Biochemist: What surface does this 63-residue minibinder cover on its target, a thioredoxin domain-containing protein from Obtectomera?

Target: MCSALCHGLKSPARRLANLRVKNISTSIVHNETILVKNNDEFVNKVINNDKAVIVNFHAEWCEPCKILTPKLKELIEPHNNLDLAIVDVEENADLVHTFEVKAVPAVIAIRNGLVVDKFIGLVDTDMINNLIDRMSGKKKDDA

Starting binder: SEEYRYNRRILKFILRQLRKKKSPRARRLAEEFERRIRELEETGDAEELARFARRFYKRLLSQ

Backbone model:
Amino acid sequence: MCSALCHGLKSPARRLANLRVKNISTSIVHNETILVKNNDEFVNKVINNDKAVIVNFHAEWCEPCKILTPKLKELIEPHNNLDLAIVDVEENADLVHTFEVKAVPAVIAIRNGLVVDKFIGLVDTDMINNLIDRMSGKKKDDA
Amino acid sequence: SEEYRYNRRILKFILRQLRKKKSPRARRLAEEFERRIRELEETGDAEELARFARRFYKRLLSQ
């Protein structure tokens, strides 16, 4: 019988609790996009995310966003260690102010709740791929 | 640095979210957090701010 003092460090049940998520579909589902609807969702899903998160500020009236957002989804999808978060600027004024987003589209990279990079305006595919390489744990190097 | 500036703004954004909550725990956390941010702003040390932010975010979700 294990004494309570033996469990002062770590509990084996933590490993099992880690499997408590009935939606353990990370091995099958790989293109979940975070649709940020309010401040709490940003905190819970972007700031407190174990993965690096690429945050795309966009709007329905933004024609360049209609090209960039689908491209971001496409380029991020094969990376299981990255998430994409989409922030509609019309619905998230506090986030727009916080990140000083003065034009859309904008892309902000967050790791461990901290901003790593920020791009405002037109972002080409080379810039996105470079960002993804840095965020996915690859050493930045342009051989 | 720009990273320091944005990370400071994120911390203040989170402080505002905590202040909207009416729980005693959220209020105590907000008071502690605000005090620590003021201390960090006096030094301007970007790495110290980042280290604090990472610890704080974990506490935020641990209830």

Structural biologist: It covers two helical stretches and a strand, where the target's V43, I47, F99, L114 and V115 form a hydrophobic patch with polar borders. Binder helix 1 makes most contacts, assisted by helix 3. All structures and binding effects here are computed, not measured.

Biochemist: What does Q17N do in helix 1?

Structural biologist: Predicted binding is unchanged. Q17 packs against and hydrogen-bonds to target N39, while the shorter asparagine bonds to neighboring D40, apparently an even trade. The start remains the incumbent, our best design so far.

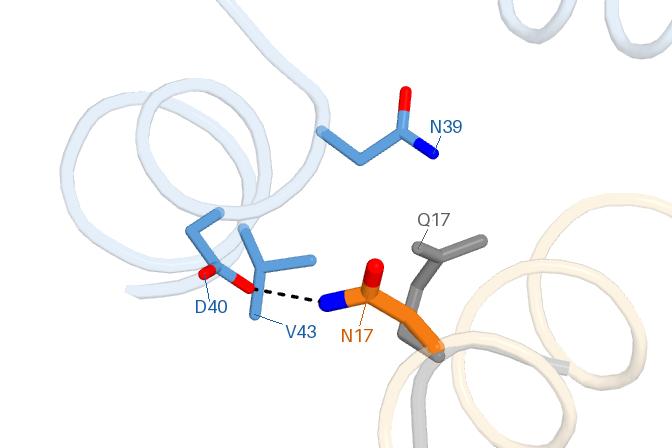
Q17N near target N39, D40 and V43, with the old side chain gray, the new one orange and target residues blue. The close-ups each come from a single predicted structure, whose polar contacts are dashed; the text counts only contacts that most of the models share.

Biochemist: And L60Q, in helix 3?

Structural biologist: It leaves predicted binding about the same. Leucine only grazes target N48 and glutamine finds no lasting partner, suggesting a peripheral position.

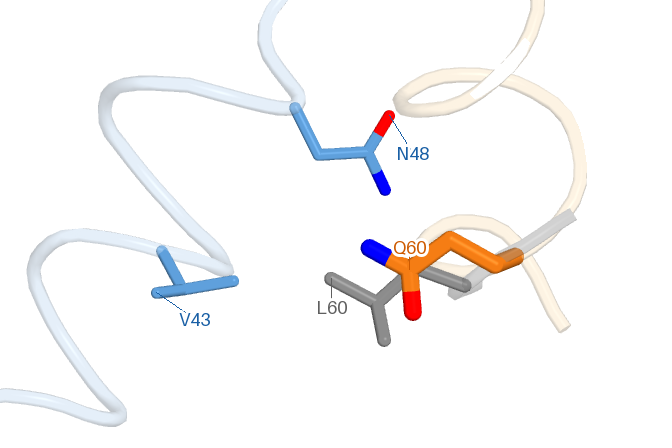
L60Q near target V43 and N48.

Biochemist: What about N7F+F13H?

Structural biologist: Predicted binding is greatly reduced. In the incumbent, N7 hydrogen-bonds to the backbone of target V115, and F13 rests against target N39, L95 and T98. Phenylalanine cannot make that bond and histidine is more polar, but this design cannot be placed reliably, so either explanation is conjecture.

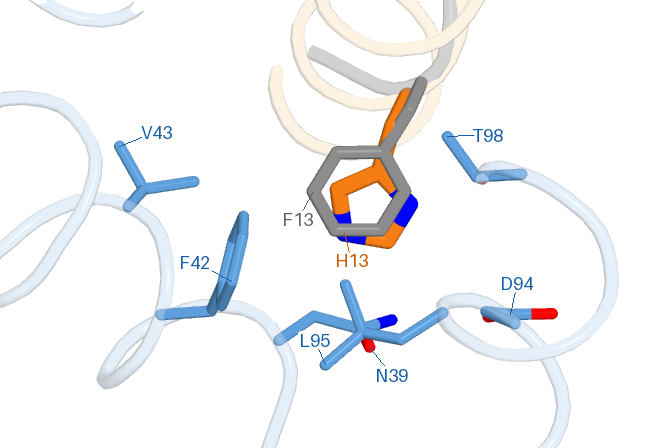
F13H overlaid on the earlier pose, near target N39, L95 and T98.

Biochemist: How does R54Q+Y57E fare?

Structural biologist: It is predicted to weaken binding sharply. On helix 3, R54 ordinarily meets target N112 and L114, while Y57 covers target I47 and G113. No dependable pose emerges. A carboxylate beside that hydrophobic surface may be costly, though either substitution could contribute.

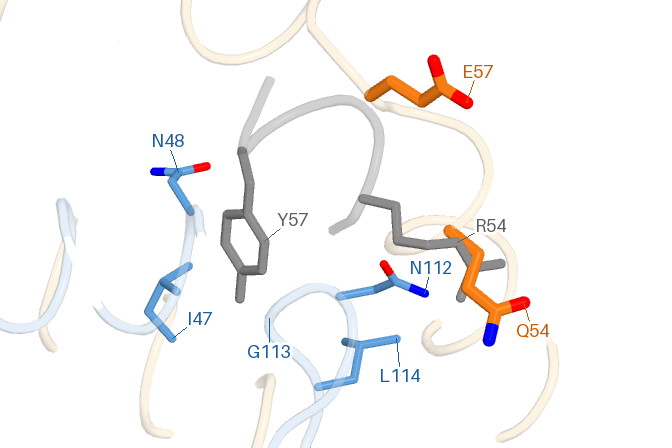
R54Q+Y57E overlaid on the earlier pose, near target I47, N112, G113 and L114.

Biochemist: And Y6T+Y57H?

Structural biologist: Predicted binding holds steady. Threonine keeps Y6's packing with target F99 and V115 and its hydrogen bond to K118, but loses E100. Histidine trades Y57's packing for contact with target N112 and hydrogen bonds to the I47 and N49 backbones, which may compensate.

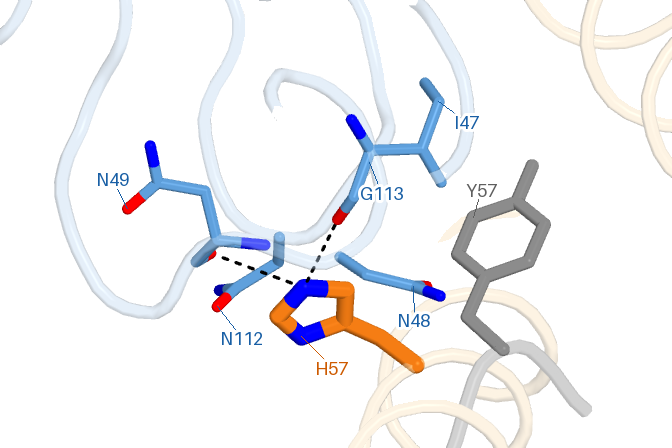
Y57H near target I47, N49 and N112.

Biochemist: What happens with N7W+R9W?

Structural biologist: Predicted binding falls steeply, and the binder's placement becomes uncertain. R9 normally forms a salt bridge with target E100 and hydrogen-bonds to the H97 and T98 backbones. Bulky, neutral tryptophans probably reproduce neither those interactions nor N7's bond to the target strand.

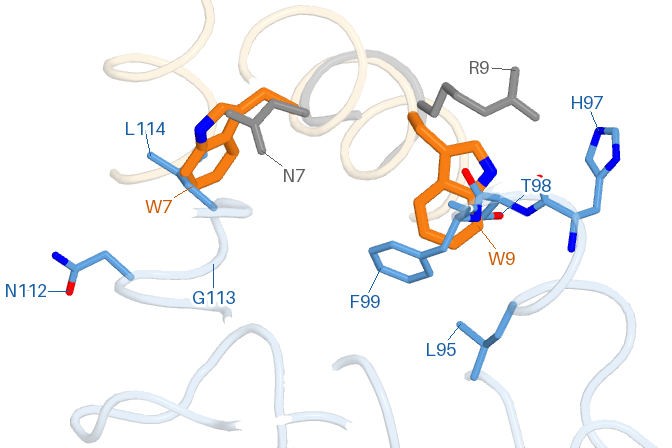
N7W+R9W overlaid on the earlier pose, near target H97, T98, F99 and L114.

Biochemist: And R9W+K58L?

Structural biologist: Again predicted binding is greatly reduced, with no trustworthy pose. Binder K58 has no stable partner in the incumbent, so suspicion falls on losing R9's polar network, although R9W is not tested alone.

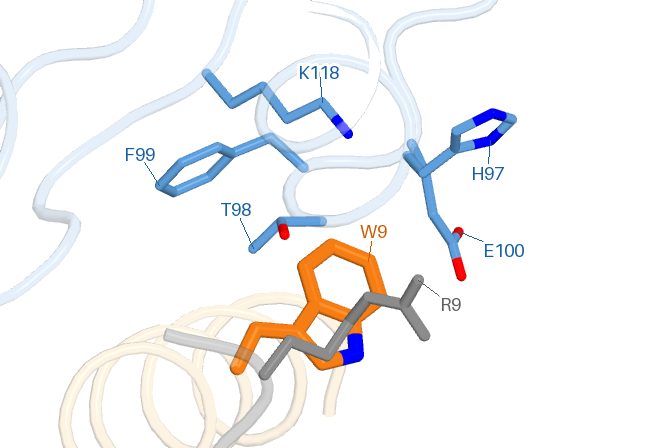
R9W near target H97, T98 and E100.

Biochemist: What does Q17M do?

Structural biologist: Predicted binding is essentially unchanged. Methionine gives up the hydrogen bond to target N39 but lies against N39, D40 and V43, so broader packing may offset the loss.

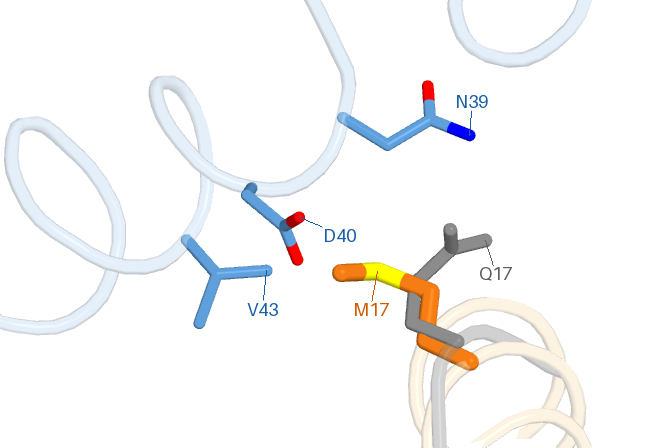
Q17M near target N39, D40 and V43.

Biochemist: How about Y6W+R9Y?

Structural biologist: The pair is predicted to weaken binding. At position 6, tryptophan leaves target F99 and E100 for D117 and loses the K118 hydrogen bond. Y9 hydrogen-bonds to target E100 but lacks arginine's salt bridge and backbone bonds. Extra packing by binder I10 and F13 seemingly cannot make up the difference.

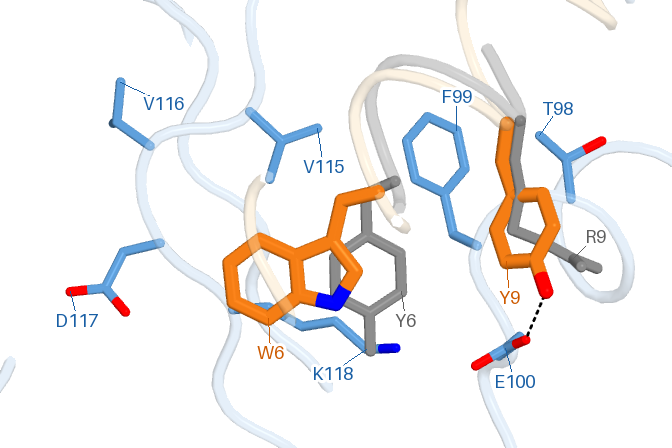
Y6W+R9Y near target F99, E100, D117 and K118.

Biochemist: And N7Q?

Structural biologist: There is no appreciable change in predicted binding. Glutamine still touches target L114 but loses the V115 backbone bond. That bond therefore looks dispensable, and if the aromatics at position 7 do harm, bulk is the likelier cause.

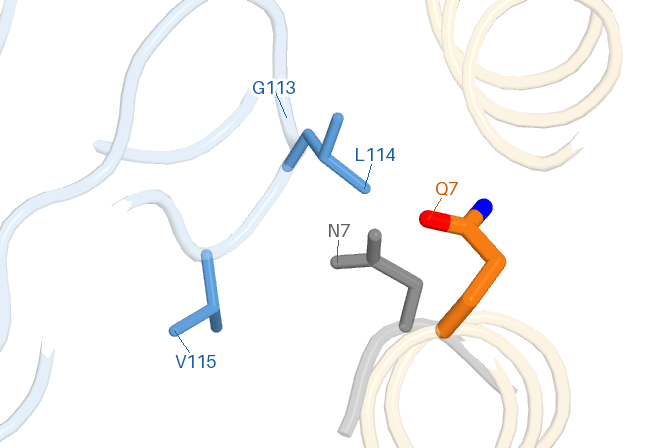
N7Q near target G113, L114 and V115.

Biochemist: What comes of I10L+A50N?

Structural biologist: Predicted binding is improved, and this design becomes the incumbent. I10 contacts target F99, whereas leucine, branching farther from the backbone, reaches both F99 and I47. In helix 3, N50 meets target L114 as alanine does. Better filling of the hydrophobic patch is plausible, but the substitutions' effects cannot be separated.

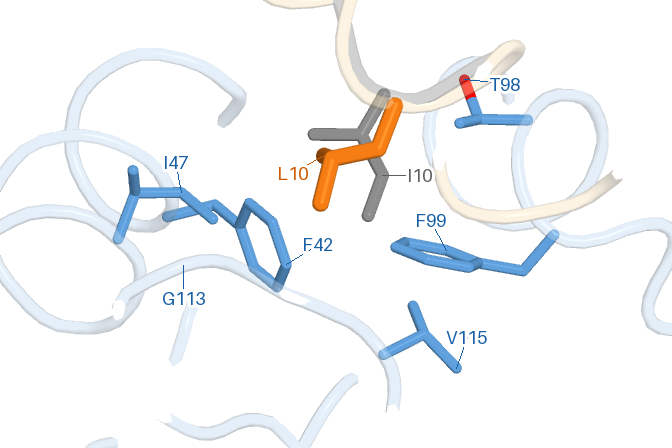
I10L near target F42, I47, F99 and V115.

Biochemist: On that background, what about E3V+F13L?

Structural biologist: Predicted binding stays level. Valine removes a negative charge near target D117 but only brushes V115 and V116. Leucine keeps F13's contact with target N39 while losing D94, L95 and T98. Less repulsion might balance less packing. Neither substitution is kept.

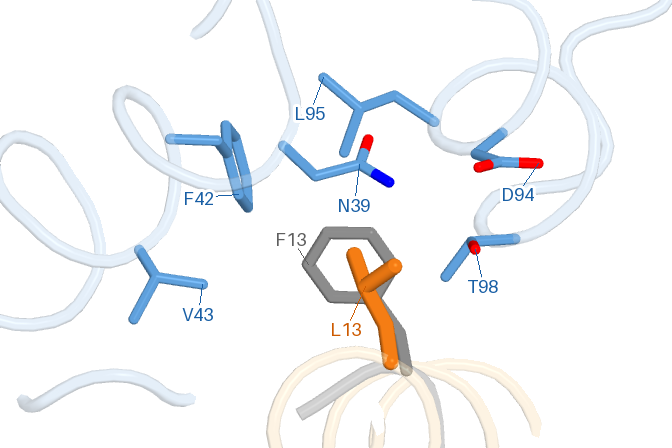
F13L near target N39, D94, L95 and T98.

Biochemist: And Q17Y+L61R?

Structural biologist: This design is predicted to strengthen binding, so both substitutions carry forward. In the incumbent, Q17 lies against target N39 and V43. Tyrosine retains those and adds packing and a hydrogen bond with D40, which also gains a salt bridge from binder K21. R61 touches target N48, as leucine does. The new contacts center on target D40, though neither substitution can take sole credit.

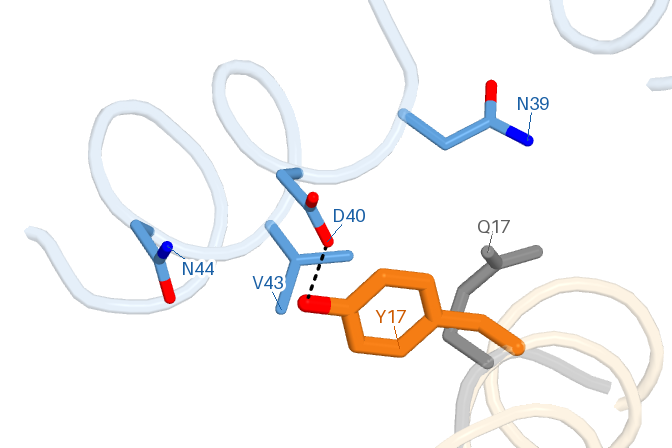
Q17Y near target N39, D40 and V43.

Biochemist: What does Y6A do?

Structural biologist: Predicted binding is improved, giving a new incumbent. Alanine keeps only target V115, giving up tyrosine's contacts with F99, E100 and K118, including a hydrogen bond. The contacts do not explain the gain.

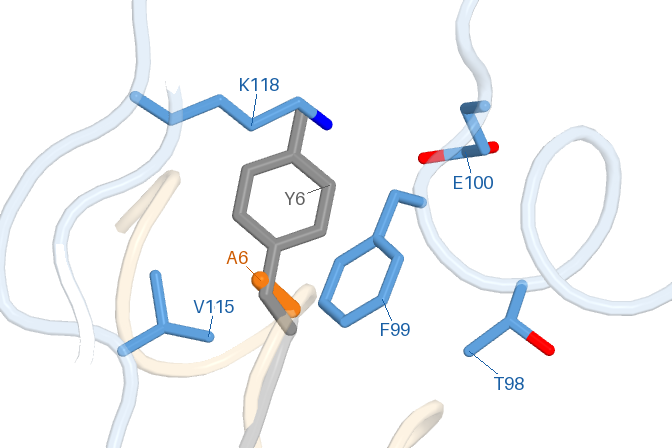
Y6A near target F99, E100, V115 and K118.

Biochemist: How does Y17Q+K58R compare?

Structural biologist: Predicted binding is reduced. Returning to glutamine loses the packing and hydrogen bond with target D40, while neither residue at binder position 58 engages the target consistently. This points to tyrosine's value, even with binder R61 gaining a salt bridge to target D50.

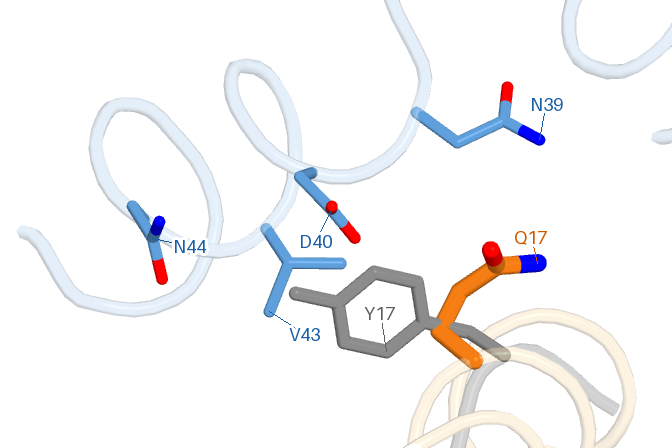
Y17Q near target N39, D40 and V43.

Biochemist: And I14L+Y17Q?

Structural biologist: It is predicted to weaken binding greatly. I14 lightly touches target V43 and I47, and leucine settles against I47. Q17 retains only target N39, and the salt bridges from binder K21 to target D40 and binder E2 to target K118 disappear. Leucine may compound the loss of tyrosine, but its own effect is not isolated.

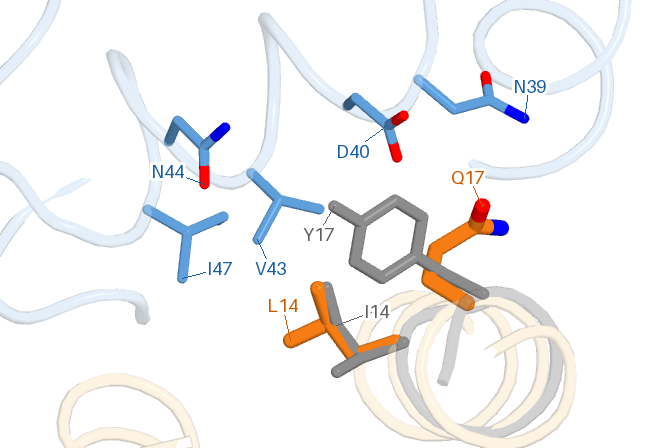
I14L+Y17Q near target N39, D40, V43 and I47.

Biochemist: Which design is best overall?

Structural biologist: The one carrying Y6A+I10L+Q17Y+A50N+L61R. Its predicted binding is greatly improved over the start, and its interface is modelled with confidence.

Final binder: SEEYRANRRLLKFILRYLRKKKSPRARRLAEEFERRIRELEETGDAEELNRFARRFYKRLRSQ

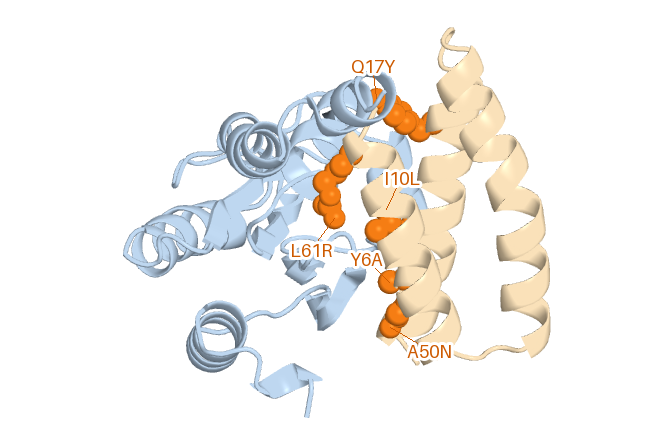
The final complex, with the target pale blue, the binder pale orange and side chains differing from the start as orange spheres.

Biochemist: So what does this target want from a binder?

Structural biologist: The predictions favor a hydrophobic center with polar anchors around it. On helix 1, that means leucine at 10 spanning target I47 and F99, arginine at 9 engaging target E100 and the nearby backbone, and tyrosine at 17 joining K21 at target D40. Alanine is preferred to tyrosine at 6, either amide suits 7, and a hydrophobic residue suits 13. On helix 3, Y57 covers target I47, with histidine tolerated in one pairing, while N50 and R54 meet target L114 and R61 meets target N48.

The predictions disfavor aromatics at 7 or 9, histidine at 13, R54Q+Y57E, and a return to glutamine at 17, especially with I14L. All these warnings come from paired substitutions, so the blame on any single residue remains an inference.